The target is bacterial holo-[acyl-carrier-protein] synthase.

Target sequence: MIRGMGIDIIEVKRIRKIMEDYGDRFLKRILTENEINYCMKFSKPELHLAGRFAAKEAYSKAIGTGVGKSYSWKDIEILNNEKGKPYIVHIKESEYSVFKFEVSISHTEEYACAAVSCEETA

Starting nanobody, numbered sequentially along its chain: EVQLVESGGGLVQPGGSLTLSCAASGFPIAMYLMAWYRQAPGKKRELVAGIYPLGSTNYMDSVKGRFTISRDNAKNSVYLQMNSLRAEDTAVYYCAASDEGWTPYEYWGQGTLVTVSS

Here is the predicted structure of the unmutated complex.
Amino acid sequence: MIRGMGIDIIEVKRIRKIMEDYGDRFLKRILTENEINYCMKFSKPELHLAGRFAAKEAYSKAIGTGVGKSYSWKDIEILNNEKGKPYIVHIKESEYSVFKFEVSISHTEEYACAAVSCEETA
Amino acid sequence: EVQLVESGGGLVQPGGSLTLSCAASGFPIAMYLMAWYRQAPGKKRELVAGIYPLGSTNYMDSVKGRFTISRDNAKNSVYLQMNSLRAEDTAVYYCAASDEGWTPYEYWGQGTLVTVSS
């Protein structure tokens, strides 16, 4: 049973702006080193960074608010399998670690979006 | 010292408008998930609207199309524009911030009362 869903869309130019204003401190607060290193391999890393931010914001929306333990941005990683499909890994166990999550990411030159579903496994 | 100070609440007739403001000090809101919550008497505190560091927003269903959350990073402030107000919007409205990007929120304001009444 679907317990929650989140969707997020981000203008890629906002990544550039916040990096200008705050440097890589912003990236390091939200993304793990593995995620940053993965995104930096591409010719336009800002597209892939925006996708990761969108996925984490969508995850936050999918688990909702207010009740039980929160996650930090870096308590999950968005990784890609050998076919390039994104998936979510929980680095830190929490009340959300027991649910099944699916993530999808897409981007253009100007926008990145992500959708996350949260599903009860039993 | 981290502080969130709400203002702009008051008495308004149904169909009217109000703008709530939240001035933050002690931290730069640009890197924070900012939100407005409300609590009506006898009810649980509920999320009204949130705005993520990169500008994405989230709204409760009953306020979509009527309320708009915005941020001004240069003024270190968050706003809630409330239009087409209804009696059920009567509540104390709280500004909240999360530096981890998730709930529960770790910083809260004292609240500002909004009363929608004829």

All structures and binding effects described here are predicted by computation, not measured in a laboratory.

The first round makes two swaps in the binder's CDR3, G101A and W102Y. G101 only grazes target W73, while W102 lies against target Y59, S60, Y71, S72, W73 and I76 and hydrogen-bonds to the Y71 backbone. Bearing both swaps, the binder is predicted to bind about as strongly as before, so the starting design remains the current lead. Y102 touches only target G64, but A101 forms a backbone hydrogen bond with target Y71 and rests against Y71 and W73. Binder P53 also reaches W73. These additions may offset the lost tryptophan contacts.

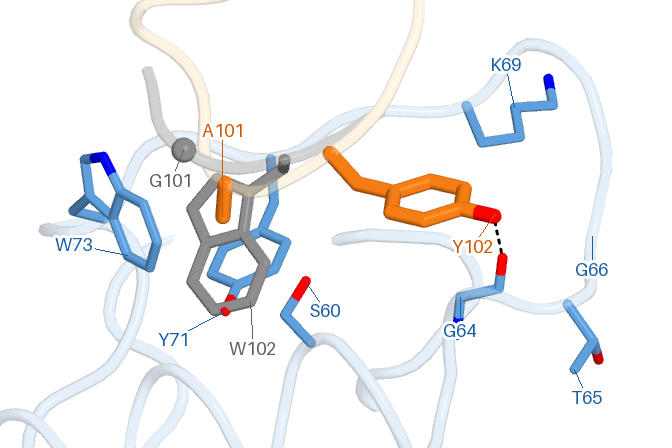
G101A and W102Y near target G64, Y71 and W73, with old side chains in gray, new ones in orange and target residues in blue. Only one of the repeated predictions is pictured each time, with dashes for its possible hydrogen bonds; only those that persist from model to model count as bonds in the text.

Round two tries G101Y alone, placing a large ring where glycine brushes target W73. The predicted consequence for complex formation is a loss, and the swap is dropped. The variant has no reliable modelled pose, though a plausible reading is that this turn has room for alanine but not for tyrosine.

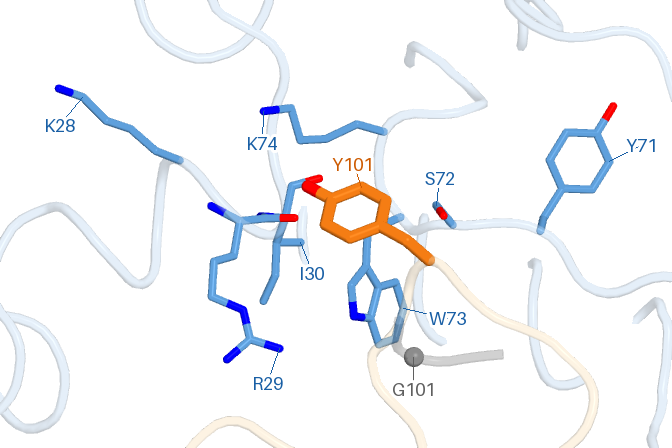
G101Y laid onto the earlier design's pose, near target R29, Y71, S72 and W73.

Round three shortens a CDR3 side chain with E100D. The glutamate meets target W73 through a hydrogen bond between their backbones. Applied to this binder, the swap is predicted to be detrimental, and E100 stays. No dependable pose emerges. Aspartate retains both the charge and the backbone groups, so the known contact does not explain the loss.

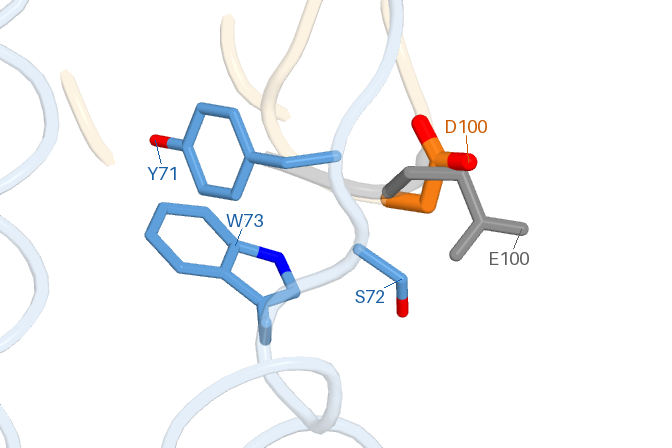
E100D beside target Y71, S72 and W73.

Round four pairs M31L in CDR1 with D99A in CDR3. M31 sits against target Y22, F26 and R29, and the D99 backbone hydrogen-bonds to that same arginine. With these swaps, the binder is predicted to bind more strongly, and it becomes the current lead. L31 keeps the methionine's partners, adds target I18 and makes a backbone hydrogen bond to R29, against which A99 now rests. Elsewhere, binder L33 meets target W73 and framework L47 meets target G66, while W102 shifts its packing from target Y71, S72 and W73 to T65. The interface appears to settle differently, and neither swap can take sole credit.

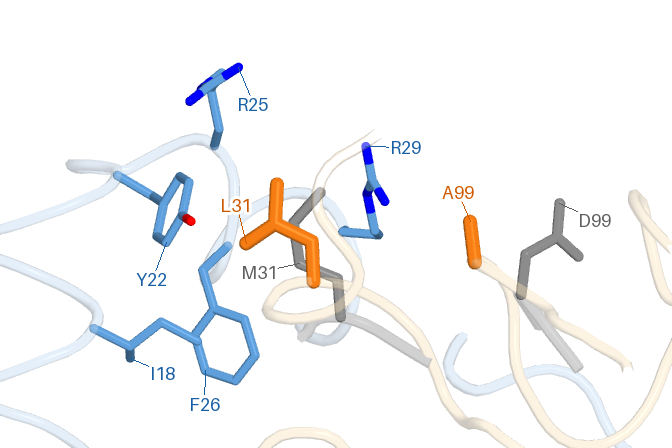
M31L and D99A among target I18, Y22, F26 and R29.

Round five combines L31V with P53N in CDR2. L31 contacts target I18, Y22, F26 and R29, and P53 also leans on F26. The computed result is a large loss of binding, leaving the lead unchanged. The variant cannot be placed with confidence. Valine may reach this helical surface poorly, or asparagine may be too polar and flexible to replace proline beside an aromatic ring.

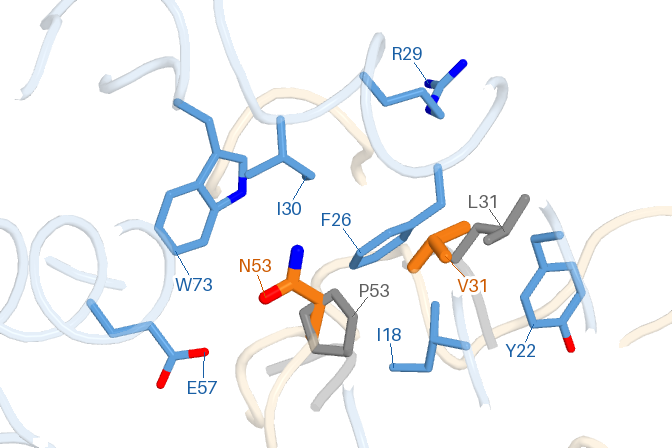
L31V and P53N near target I18, Y22, F26 and R29.

Round six introduces P28W in CDR1 together with G101Y. In the lead, P28 touches target Y22, and G101 skims target Y71, S72 and W73. The pair is predicted to be highly detrimental to binding and is set aside. There is no trustworthy pose to inspect. Tyrosine at 101 is already unfavorable alone, and the bulky tryptophan may add to the trouble.

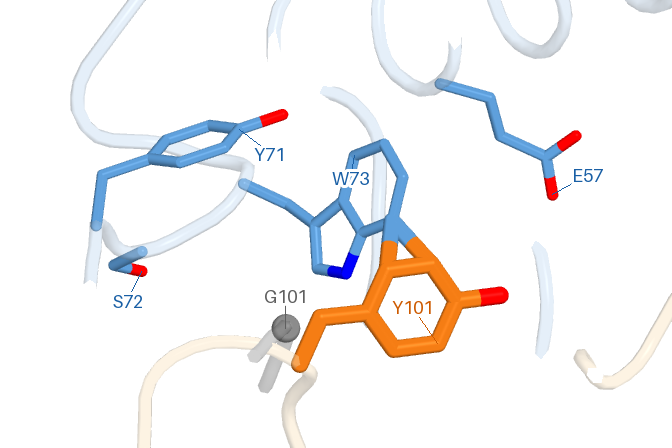
G101Y beside target E57, Y71, S72 and W73.

Round seven joins L31I to W102R. L31 occupies the patch around target Y22 and F26, while W102 hydrogen-bonds to target S60 and T65 and pairs its backbone with that of Y71. Carrying both swaps, the binder is expected to bind far less strongly, so the lead stands. No pose is settled. Branching close to the backbone at 31 could contribute, as could replacing an aromatic ring with a flexible cation at 102.

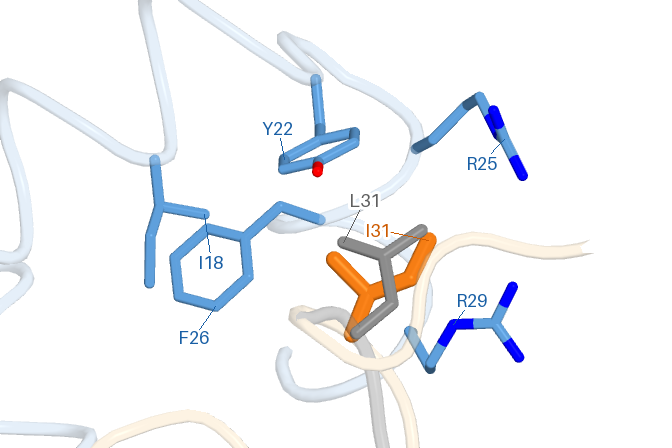
L31I among target I18, Y22, R25, F26 and R29.

Round eight makes the CDR2 swap S56K. The serine hydrogen-bonds to target D8 and K61. For complex formation, the prediction is a large loss, and serine is retained. Although lysine might seem a good partner for D8, the variant finds no convincing pose. Its long side chain probably fits poorly here and brings positive charge close to target K61.

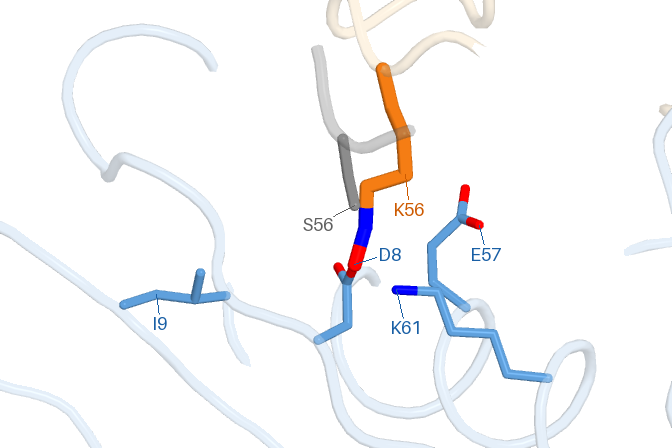
S56K near target D8, E57 and K61.

Round nine tries L33T in CDR1 and Y52S in CDR2. Both old residues touch target W73, and Y52 also lies against target E57 and hydrogen-bonds to S60. Together the swaps are predicted to be roughly neutral for binding and are not carried forward. T33 nearly loses touch with W73, whereas S52 keeps that contact and hydrogen-bonds to E57, as does binder W102. Binder S56 loses its bond to target K61. New polar contacts may balance what is given up.

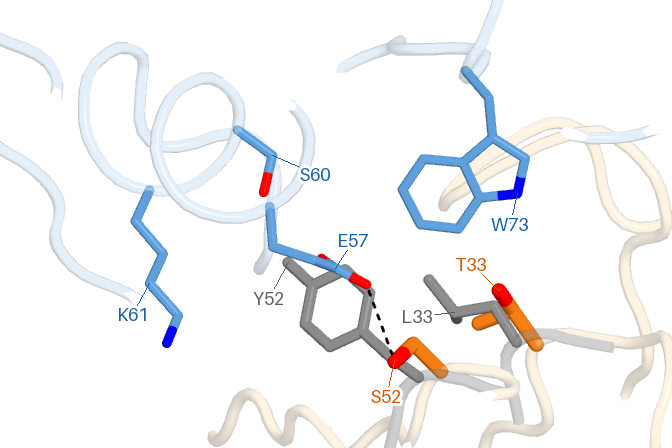
L33T and Y52S beside target E57, S60, K61 and W73.

Round ten combines L31M with T103G in CDR3. L31 rests on target I18, Y22, F26 and R29, while T103 touches target S70 and hydrogen-bonds with Y71 and S72. Bearing these swaps, the binder is predicted to bind more strongly and takes over as the current lead. M31 gives up I18, and G103 only brushes the target loop, so the contacts do not explain the gain. Glycine may let CDR3 adopt a more comfortable shape. With methionine restored, the advance over the starting design rests on D99A and T103G together.

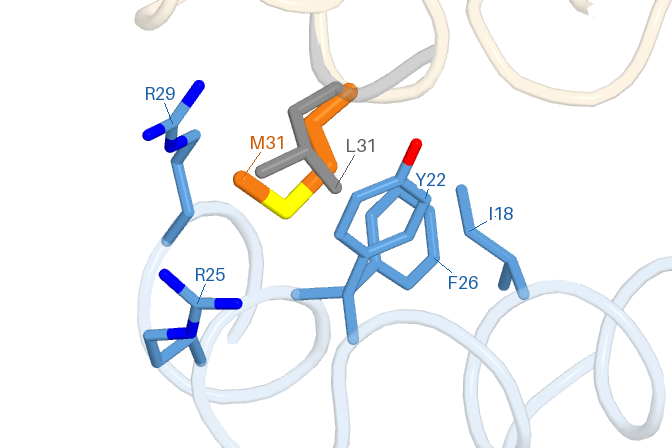
L31M among target I18, Y22, R25, F26 and R29.

Round eleven tests Y52N alone. The tyrosine lies against target E57, K61 and W73 and hydrogen-bonds to S60. The predicted consequence is a gain in binding, and this variant becomes the current lead. N52 fits against target F53 and E57 and hydrogen-bonds to the glutamate. Binder W102 also bonds to E57, P53 reaches target W73 and M31 reaches target R25, although S56 loses its bond to target K61. As with serine earlier, a small neutral donor at 52 seems to satisfy E57 while letting the tryptophan approach it.

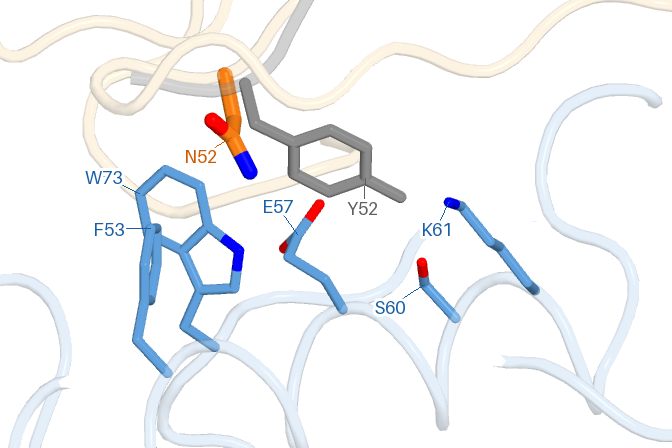
Y52N beside target F53, E57, S60, K61 and W73.

Round twelve brings in L33I and P53F. L33 touches target W73, and P53 contacts both W73 and target F26. Applied to the lead, the pair is predicted to be strongly detrimental and is discarded. I33 keeps its contact, and the new phenylalanine meets target I18, F26, I30 and F53. However, binder Y32, N52 and L54 lose their packing against target R29, E57 and F26, respectively. The larger ring may win its own contacts by displacing its neighbors, though the two swaps are not tested apart.

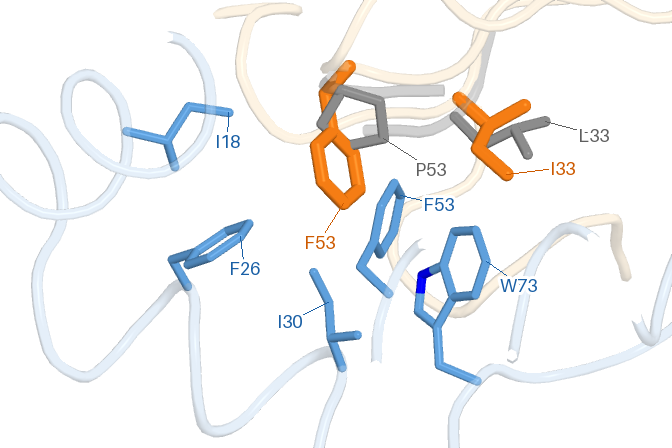
L33I and P53F among target I18, F26, I30, F53 and W73.

Round thirteen pairs M31I with N52Y. M31 spans target Y22, R25, F26 and R29, while N52 touches target F53 and bonds to E57. So altered, the binder is predicted to bind less strongly, and the lead is kept. I31 misses R25. Y52 recovers its hydrogen bond to target S60, but the bonds from positions 52 and 102 to E57 disappear. Undoing Y52N could account for the loss, so the effect of isoleucine remains uncertain.

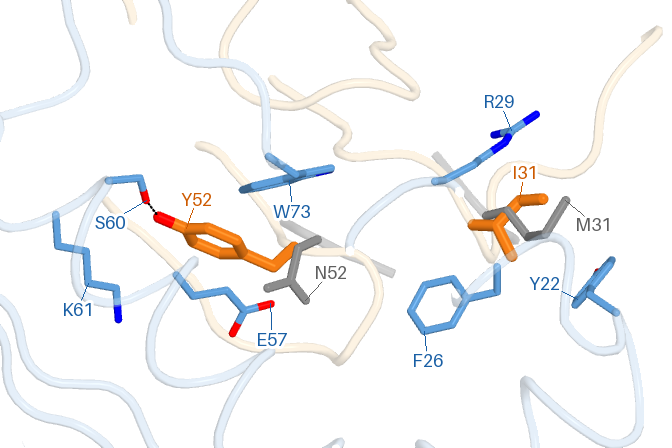
M31I and N52Y near target Y22, F26, R29, E57 and S60.

Round fourteen places two arginines in CDR2 with L54R and S56R. L54 nestles among target I10, R14, I15, F26 and F53, and S56 hydrogen-bonds to target D8. The computed effect on complex formation is a large loss, and neither swap is kept. Without a credible pose, the reason is conjecture: R54 would put charge into a mostly nonpolar pocket beside target R14, and R56 resembles the lysine that fares poorly at the same position.

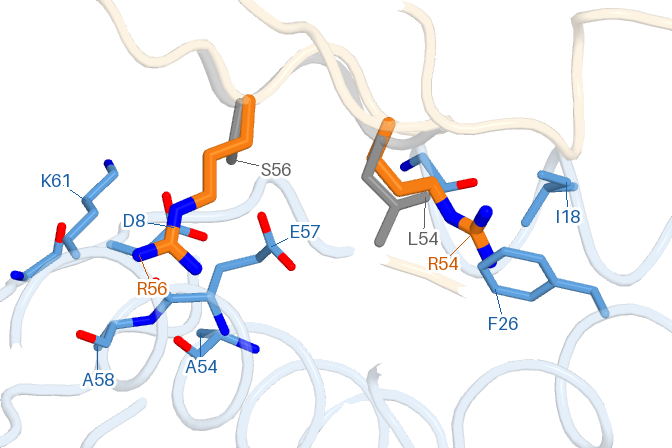
L54R and S56R laid onto the earlier design's pose, near target D8, R14, F26, E57 and K61.

Round fifteen tries N52K, replacing the asparagine that touches target F53 and hydrogen-bonds to E57. This swap is predicted to be severely detrimental to binding, so N52 remains. Lysine still touches E57 but makes no hydrogen bond to it, and binder W102 loses both its bond to E57 and its packing against target S60. An opposite charge is apparently no substitute for suitable length and hydrogen-bond geometry.

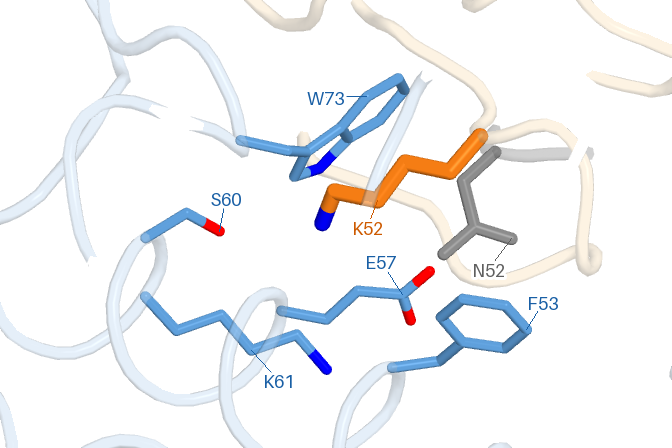
N52K beside target F53, E57, S60, K61 and W73.

Round sixteen makes the CDR1 swap Y32K, where the tyrosine rests against target R29. Bearing lysine here, the binder is expected to bind far less strongly, and the lead is unchanged. Its placement on the target is uncertain. An aromatic ring is a good neighbor for arginine, whereas a second positive charge is likely to be repelled.

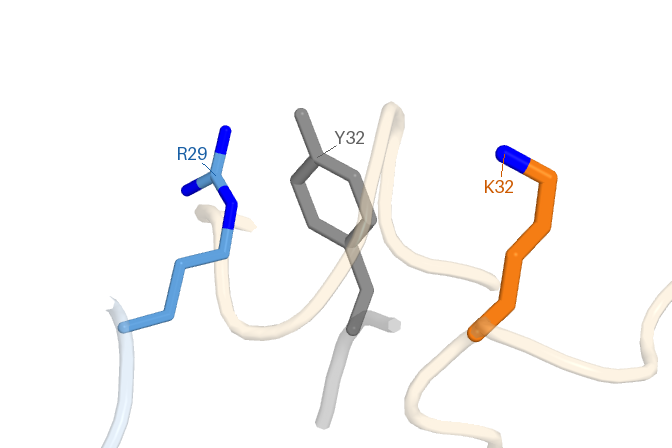
Y32K next to target R29.

Round seventeen combines A30S in CDR1 with W102I. A30 touches target Y22, while W102 hydrogen-bonds to target E57 and S60 and lies against S60, T65 and Y71. The predicted consequence is a large loss of binding, and the pair is dropped. S30 adds a hydrogen bond to Y22, but I102 retains only the backbone bond to Y71. Binder Y32 also loses target R29, and G103 loses a backbone hydrogen bond to target S72. Removing the indole is the likelier cause, although it is not isolated.

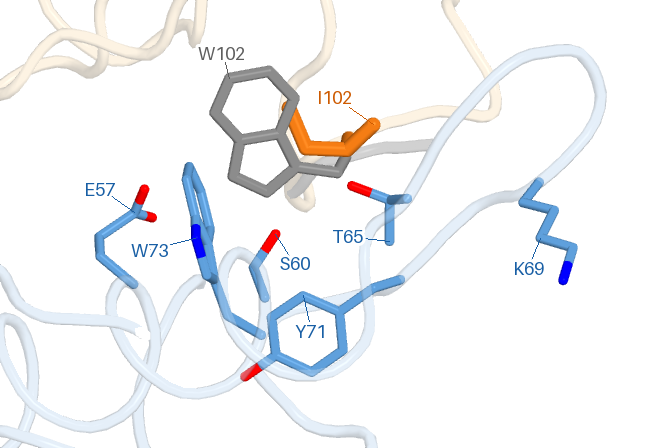
W102I among target E57, S60, T65, Y71 and W73.

The best design overall is the lead from round eleven, which carries Y52N, D99A and T103G. It is predicted to bind far better than the starting nanobody, and its interface is modelled with confidence.

Final sequence: EVQLVESGGGLVQPGGSLTLSCAASGFPIAMYLMAWYRQAPGKKRELVAGINPLGSTNYMDSVKGRFTISRDNAKNSVYLQMNSLRAEDTAVYYCAASAEGWGPYEYWGQGTLVTVSS

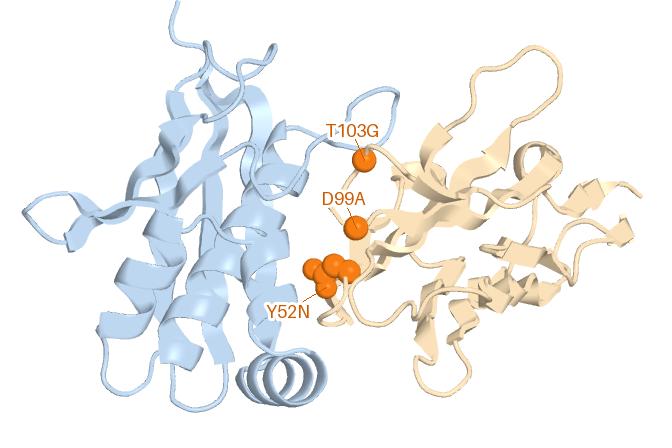
The whole final complex, with the target in pale blue, the binder in pale orange and the side chains that differ from the start as orange spheres.

The predictions favor a binder that covers the target's helical surface with well-fitted, largely nonpolar side chains. Binder A30 and M31 lie against target Y22, while M31, Y32 and a small A99 surround target R29. P53 and L54 cover target F26, with the leucine extending toward I10, I15 and F53. At the polar patch, the preference is for compact, neutral hydrogen-bonding groups: asparagine at 52 for target E57 and serine at 56 for target D8. Along the target loop from Y71 to W73, CDR3 makes its hydrogen bonds through the backbone, and the favored arrangement is glutamate at 100, a small residue at 101, tryptophan at 102 and glycine at 103. Tyrosine at 102 is tolerated when paired with G101A.

Single swaps argue against lysine at binder positions 32, 52 and 56, even where a target acid lies close by, and against aspartate at 100 or tyrosine at 101. Paired swaps suggest, less firmly, avoiding valine or isoleucine at 31, asparagine or phenylalanine at 53, arginine at 54 or 56, and a nonaromatic residue at 102.